Q: What is the target, and where does the binder sit?

A: It is bL21, a protein of the large ribosomal subunit, from the Bacteroidota/Chlorobiota group. The site consists mostly of strands, with some loops.

Q: Here is the target sequence: MFAIVKIAGQQFKVEEGQELFVHQLEANEGDSLAFEDVLLVDNGGNVSVGTPVLNAKVNATVLGHQKGDKVLVFRKKRRKGYRKKNGHRQHFTKIKIDSIAV

And here is the starting minibinder, 81 residues long: YSPAPQRAIVNVVELAFDTAQALLDREDLSPRQIYRALDRSRNRILALVDRKLAHLGPAMVRRVKSAVREIFRMGRDNVPQ

Here is the predicted structure of the unmutated complex.
């Protein structure tokens, strides 16, 4: 079973039990969240397609917050971007997908 | 019992999602190039829906096309600057 869901302005293909990083959420480690912007659910061959969203939700638990590495640009040992305006890092929230409810 | 028609829907929508995501991950492309690639890919996949899913009827085709368009609209909104 999987779903396509919008989380923090991005779309993700998620499965129950999956851990993934999303753009930072305003939530604390251990919090339970429900995401309702669900575009598609595949439940063992029973497919629902939203127009644009379904009456479904994806339940998740916040595992923590991390800074991601800035984009590592390795284009043939590039140095110009590395040396100038480095230090920009995205903030992410790690979540575990607990269930996909239809 | 076979869910073959619904599998075809999943395959196309998943293709749209995977295609858009791969384009957003292209570090070798400028934002303008990514926008153009997203548009071309959207159009190609919309045509694929017409060919592969026509037997499901016009209402289902419209719903799947709407999902494909939404996937690519979100892709455009997430193009790195």

How are its variants judged?

A: Each round is compared with the template, the best design so far. All structures and outcomes here are predicted rather than measured.

Q: What does E14L do in the binder's first helix?

A: It ranks higher and becomes the template. Glu14 forms a salt bridge with target Lys13, whereas Leu14 lies against both Lys13 and Phe2. The pose shifts, and binder Asp18 loses its own bridge to Lys13. Covering the aromatic ring may be worth more than those charge pairs.

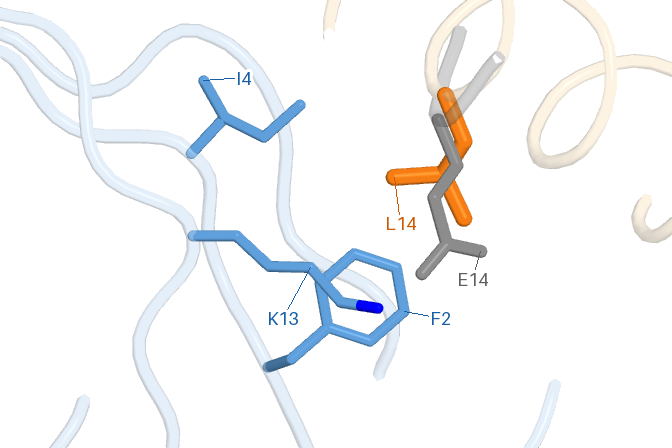
E14L beside target Phe2, Ile4 and Lys13, with the old side chain gray, the new one orange and target residues blue. Each close-up shows one of several predicted models, with close polar atoms joined by dashes; the discussion ignores those that don't recur across predictions.

Q: What about V49A/A67V?

A: The pair ranks far higher, and both swaps carry forward. In the third helix, Ala67 only grazes target Val49, while Val67 rests on target Gly50 and Pro52. Binder Arg63 and Glu70 gain contacts with target Val49 and Pro52 respectively, though Leu14 leaves Lys13. Binder position 49, in the second helix, has no lasting contact either way. Valine plausibly fills a gap by the target loop, but neither swap is tested alone.

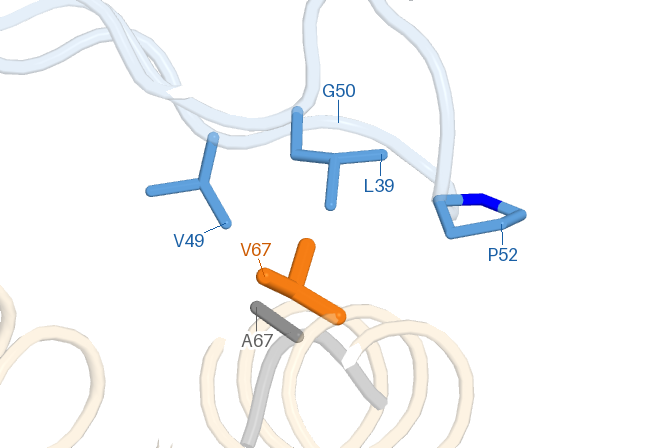
A67V near target Leu39, Val49, Gly50 and Pro52.

Q: And R63M, in the third helix?

A: The rank is about level, so Arg63 stays. Methionine keeps the packing against target Val49 and Thr51 but loses the hydrogen bond to Val49's backbone, suggesting that bond is dispensable.

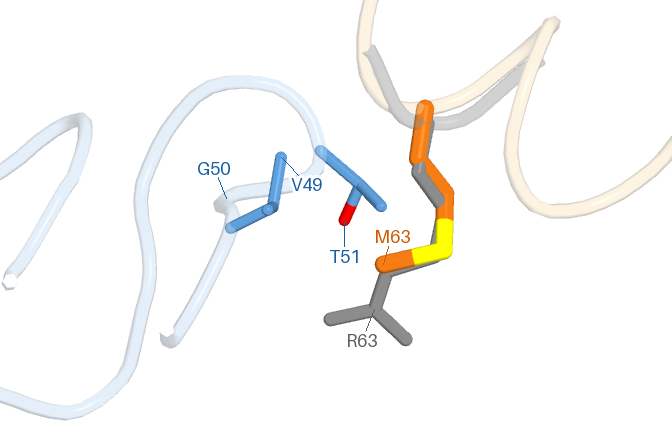
R63M beside target Val49, Gly50 and Thr51.

Q: How does R7M fare?

A: It ranks lower and is dropped. Neither side chain at this first-helix position steadily touches the target, and binder Met60 even gains contact with target Val49. The contacts do not explain the decline.

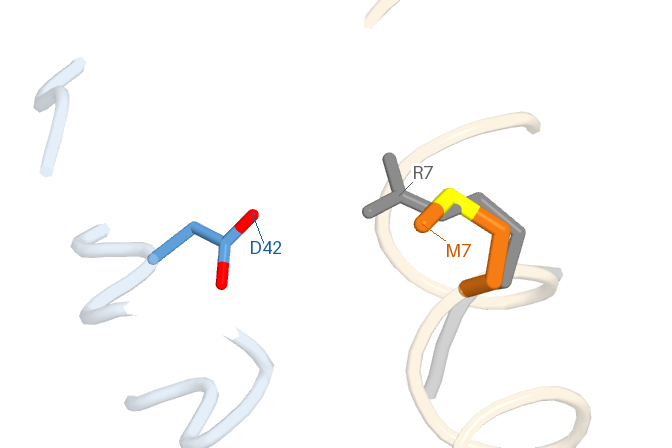
R7M near target Asp42.

Q: What happens with M74I, in the third helix?

A: This swap ranks higher and joins the template. Methionine meets target Lys6 and Gln11; isoleucine keeps both and adds Gln10. Binder Gln21 also begins to pack and hydrogen-bond with Gln11. The compact, branched side chain may seat the helices better against this strand.

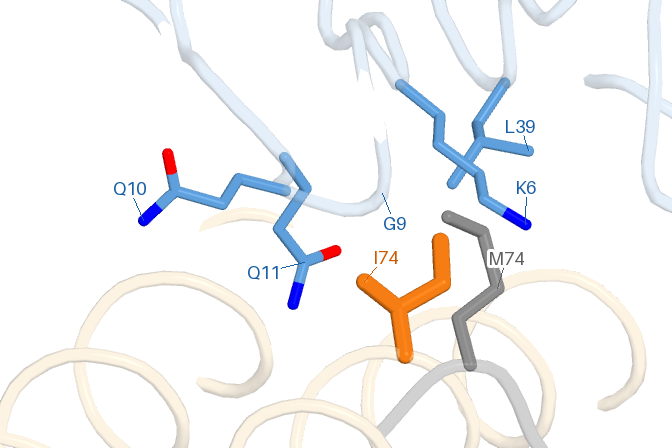
M74I among target Lys6, Gln10 and Gln11.

Q: And I9V/V64R?

A: That ranks far lower and is discarded. In the template, Ile9 brushes target Val47 and Val49, and Val64 brushes the latter. The variant cannot be placed reliably, so its contacts are unknown. A long, charged arginine may suit this nonpolar patch poorly, but the two swaps are not separated.

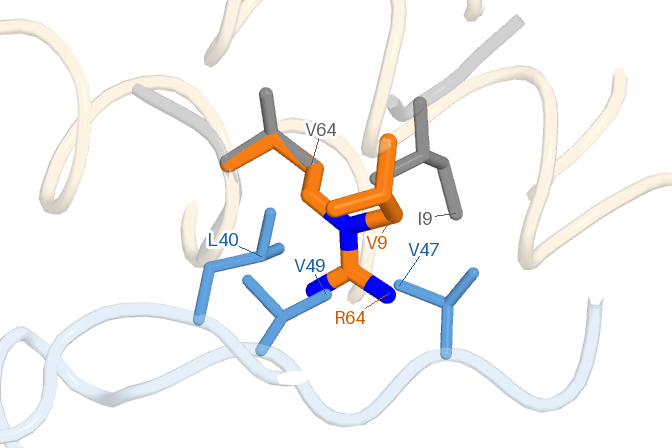
I9V/V64R laid onto the template's pose, near target Leu40, Val47 and Val49.

Q: What does V10L/D25A give?

A: Much the same rank, so neither first-helix swap is kept. Val10 touches target Phe2, Asp42 and Val47; leucine trades Phe2 for Leu40, one nonpolar partner for another. Binder position 25 has no regular target partner before or after.

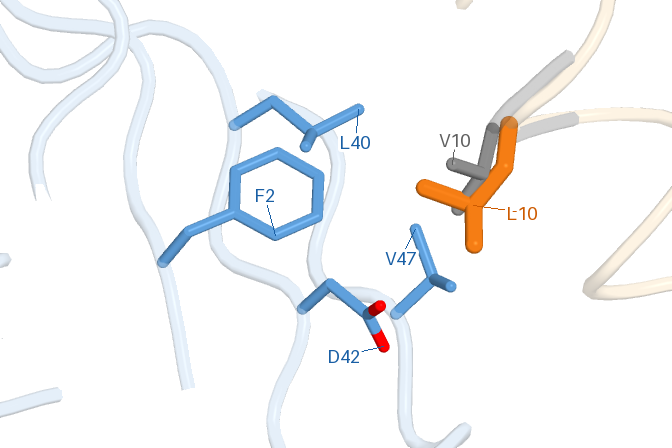
V10L beside target Phe2, Leu40, Asp42 and Val47.

Q: How about I9M?

A: It ranks alongside the template, which keeps Ile9. Methionine makes fuller contact with target Val47, and binder Val67 reaches target Val49, but the extra packing brings no predicted benefit.

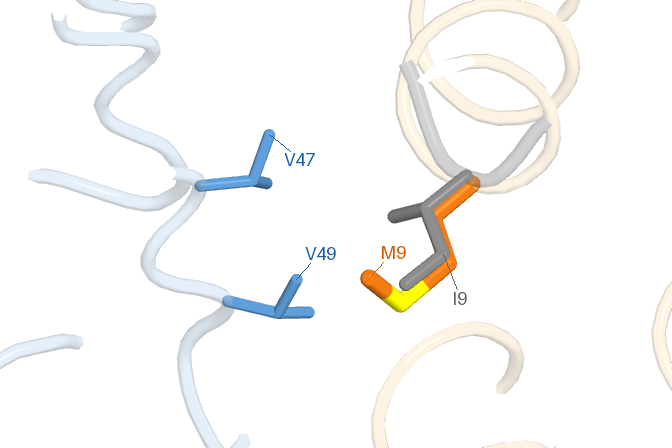
I9M near target Val47 and Val49.

Q: And V13L, one helical turn along?

A: The ranking hardly moves, and Val13 remains. Both side chains lean on target Leu40, so valine seems large enough already.

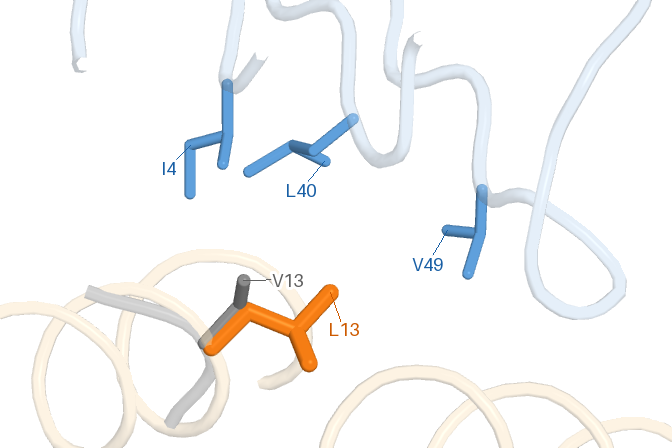
V13L near target Ile4, Leu40 and Val49.

Q: What comes of Q6N/D25A?

A: This round is roughly a tie and is not carried forward. In the first helix, Gln6 hydrogen-bonds to the backbone of target Val47. The shorter asparagine bonds to the backbone of Gly45 instead and touches both residues. Binder position 25 still lacks a partner, and Gln21 stops packing against target Gln11.

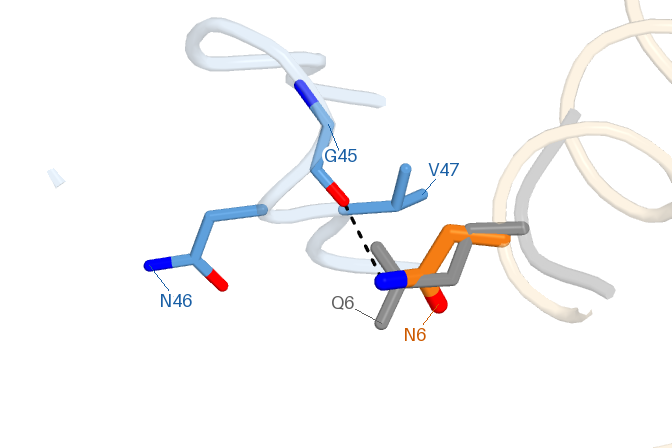
Q6N beside target Gly45, Asn46 and Val47.

Q: How does I71S do, in the third helix?

A: It ranks about equally, so Ile71 stays. Both residues bond to target Gln11 through their backbone. Serine adds a side-chain bond to it, and binder Ser66 gains contact with target Thr51 and Pro52. The new bond may merely replace one to water.

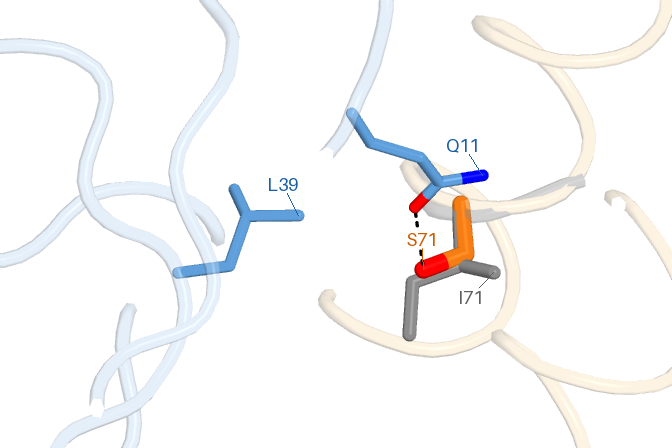
I71S near target Gln11 and Leu39.

Q: And Q21S/R63H?

A: There is no real change in rank, and the template stands. Ser21 loses glutamine's bond and packing with target Gln11. His63 keeps target Thr51 but gives up Val49, backbone bond included. Those contacts appear optional.

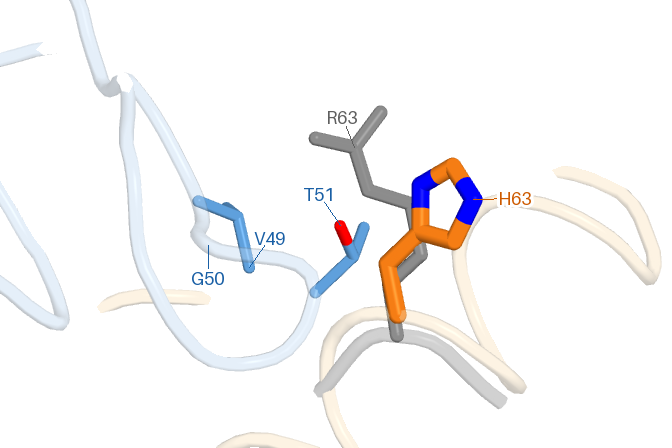
R63H beside target Val49, Gly50 and Thr51.

Q: What about V10L alone?

A: It comes out about even and is not adopted. Leucine again exchanges target Phe2 for Leu40 while holding Asp42 and Val47, so either aliphatic side chain seems to fit.

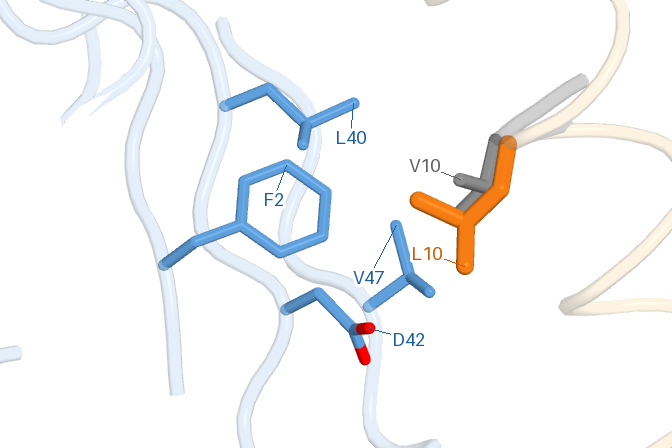
V10L among target Phe2, Leu40, Asp42 and Val47.

Q: And V13I?

A: Isoleucine ranks close to valine, which stays. As with leucine, the added carbon finds no partner beyond target Leu40.

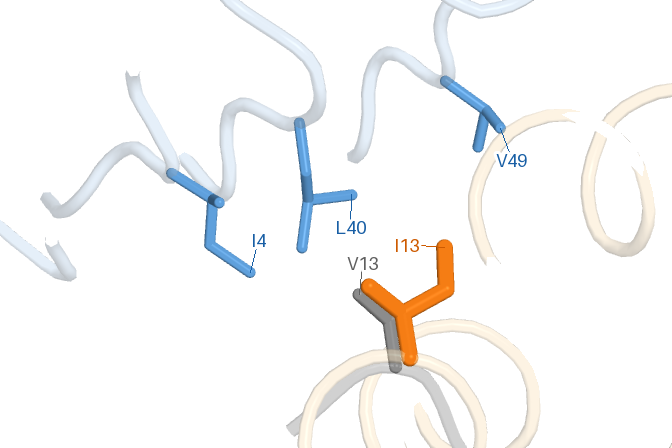
V13I near target Ile4, Leu40 and Val49.

Q: What does I74E do?

A: It ranks lower, so Ile74 remains. Glutamate forms a salt bridge with target Lys6 but loses Gln10. Binder Gln21 and the backbone of Ile71 also let go of target Gln11. The charge pair apparently cannot make up for the disturbed fit around it.

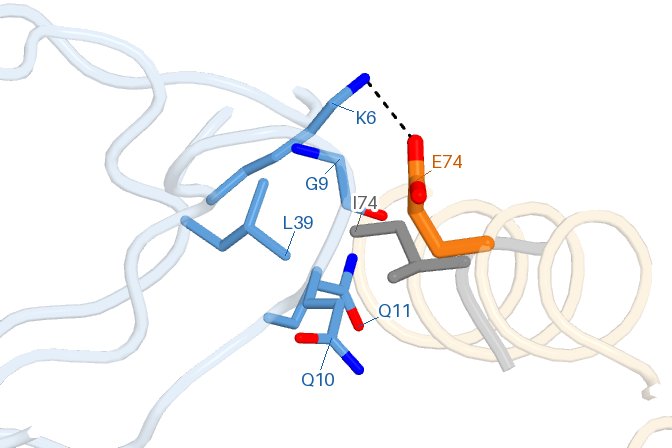
I74E among target Lys6, Gln10 and Gln11.

Q: How about E27S, in a binder loop?

A: The rank holds roughly steady, and the swap is left out. Glu27 only skims target Arg75, and serine has no persistent contact, so little seems at stake.

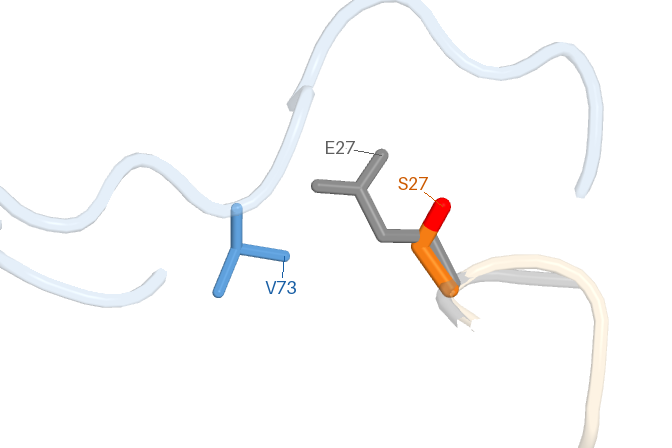
E27S near target Val73.

Q: And V13W/F17T?

A: This pair ranks far lower and is set aside. In the template, Val13 meets target Leu40, while Phe17 spreads over target Ile4, Gln11, Phe12 and Lys13. No trustworthy pose emerges for the variant. Tryptophan may crowd the interface, threonine may leave a hollow, or both.

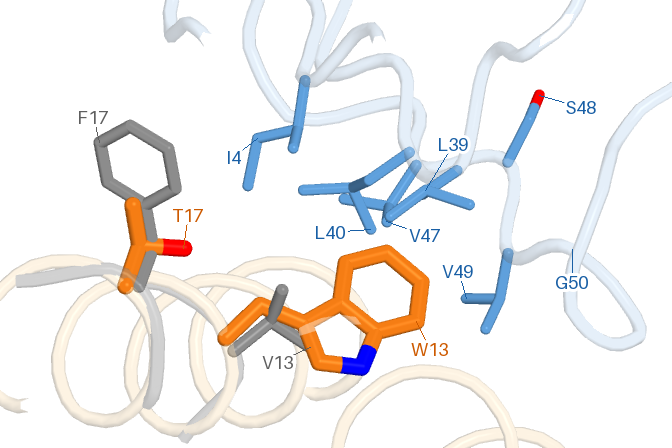
V13W/F17T laid onto the template's pose, near target Ile4, Leu39, Leu40 and Val49.

Q: What does Q6N give by itself?

A: A similar rank, so Gln6 is retained. The hydrogen bond again moves from the backbone of target Val47 to that of Gly45, and either seems to serve.

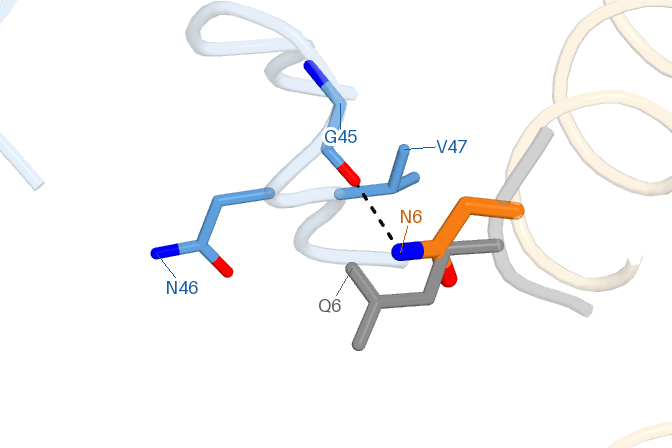
Q6N near target Gly45, Asn46 and Val47.

Q: And L29D/I74Q?

A: It ranks lower and is not kept. Gln74 hydrogen-bonds to target Gln11 and Asp37 but loses Gln10, and binder Gln21 parts from Gln11. Binder loop position 29 has no stable contact in either form. The resemblance to I74E points toward position 74, though L29D could contribute.

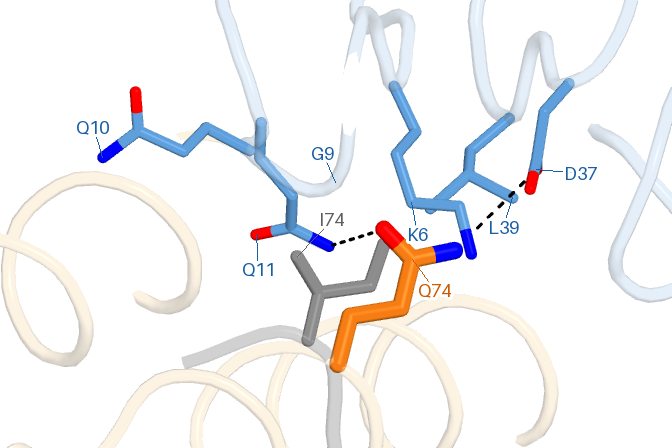
I74Q among target Lys6, Gln10, Gln11 and Asp37.

Q: Which design ranks highest overall?

A: The one carrying E14L/V49A/A67V/M74I. It ranks far higher than the start, and its interface is predicted with confidence: YSPAPQRAIVNVVLLAFDTAQALLDREDLSPRQIYRALDRSRNRILALADRKLAHLGPAMVRRVKSVVREIFRIGRDNVPQ

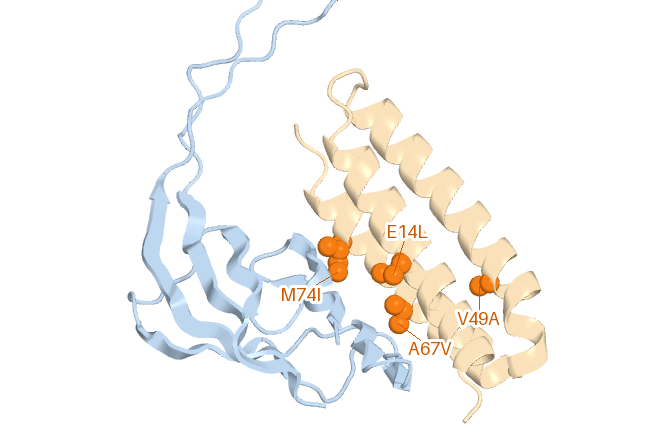
The final complex, with the target pale blue, the binder pale orange and side chains that differ from the start as orange spheres.

Q: So what does this target want from a binder?

A: The predictions favor a largely nonpolar face on the first and third helices. On the first, that means modest aliphatic residues at 10 and 13, near target Val47 and Leu40, leucine at 14 against target Phe2, and Phe17 lying across the strands. On the third, they favor isoleucine at 74 against target Lys6, Gln10 and Gln11, and valine at 67 against target Gly50 and Pro52. The evidence for binder positions 17 and 67 comes from paired swaps.

Polar contacts look more negotiable: binder position 6 accepts either amide, 63 tolerates methionine, and the Gln21 bond appears expendable. Binder Glu70, against target Leu39 and Pro52, and Asn78, bonded to the backbone of target Gly9, are untested.

The predictions disfavor glutamate and perhaps glutamine at 74, methionine at 7, and especially I9V/V64R and V13W/F17T. Overall, they prefer well-fitted nonpolar packing to added salt bridges or hydrogen bonds.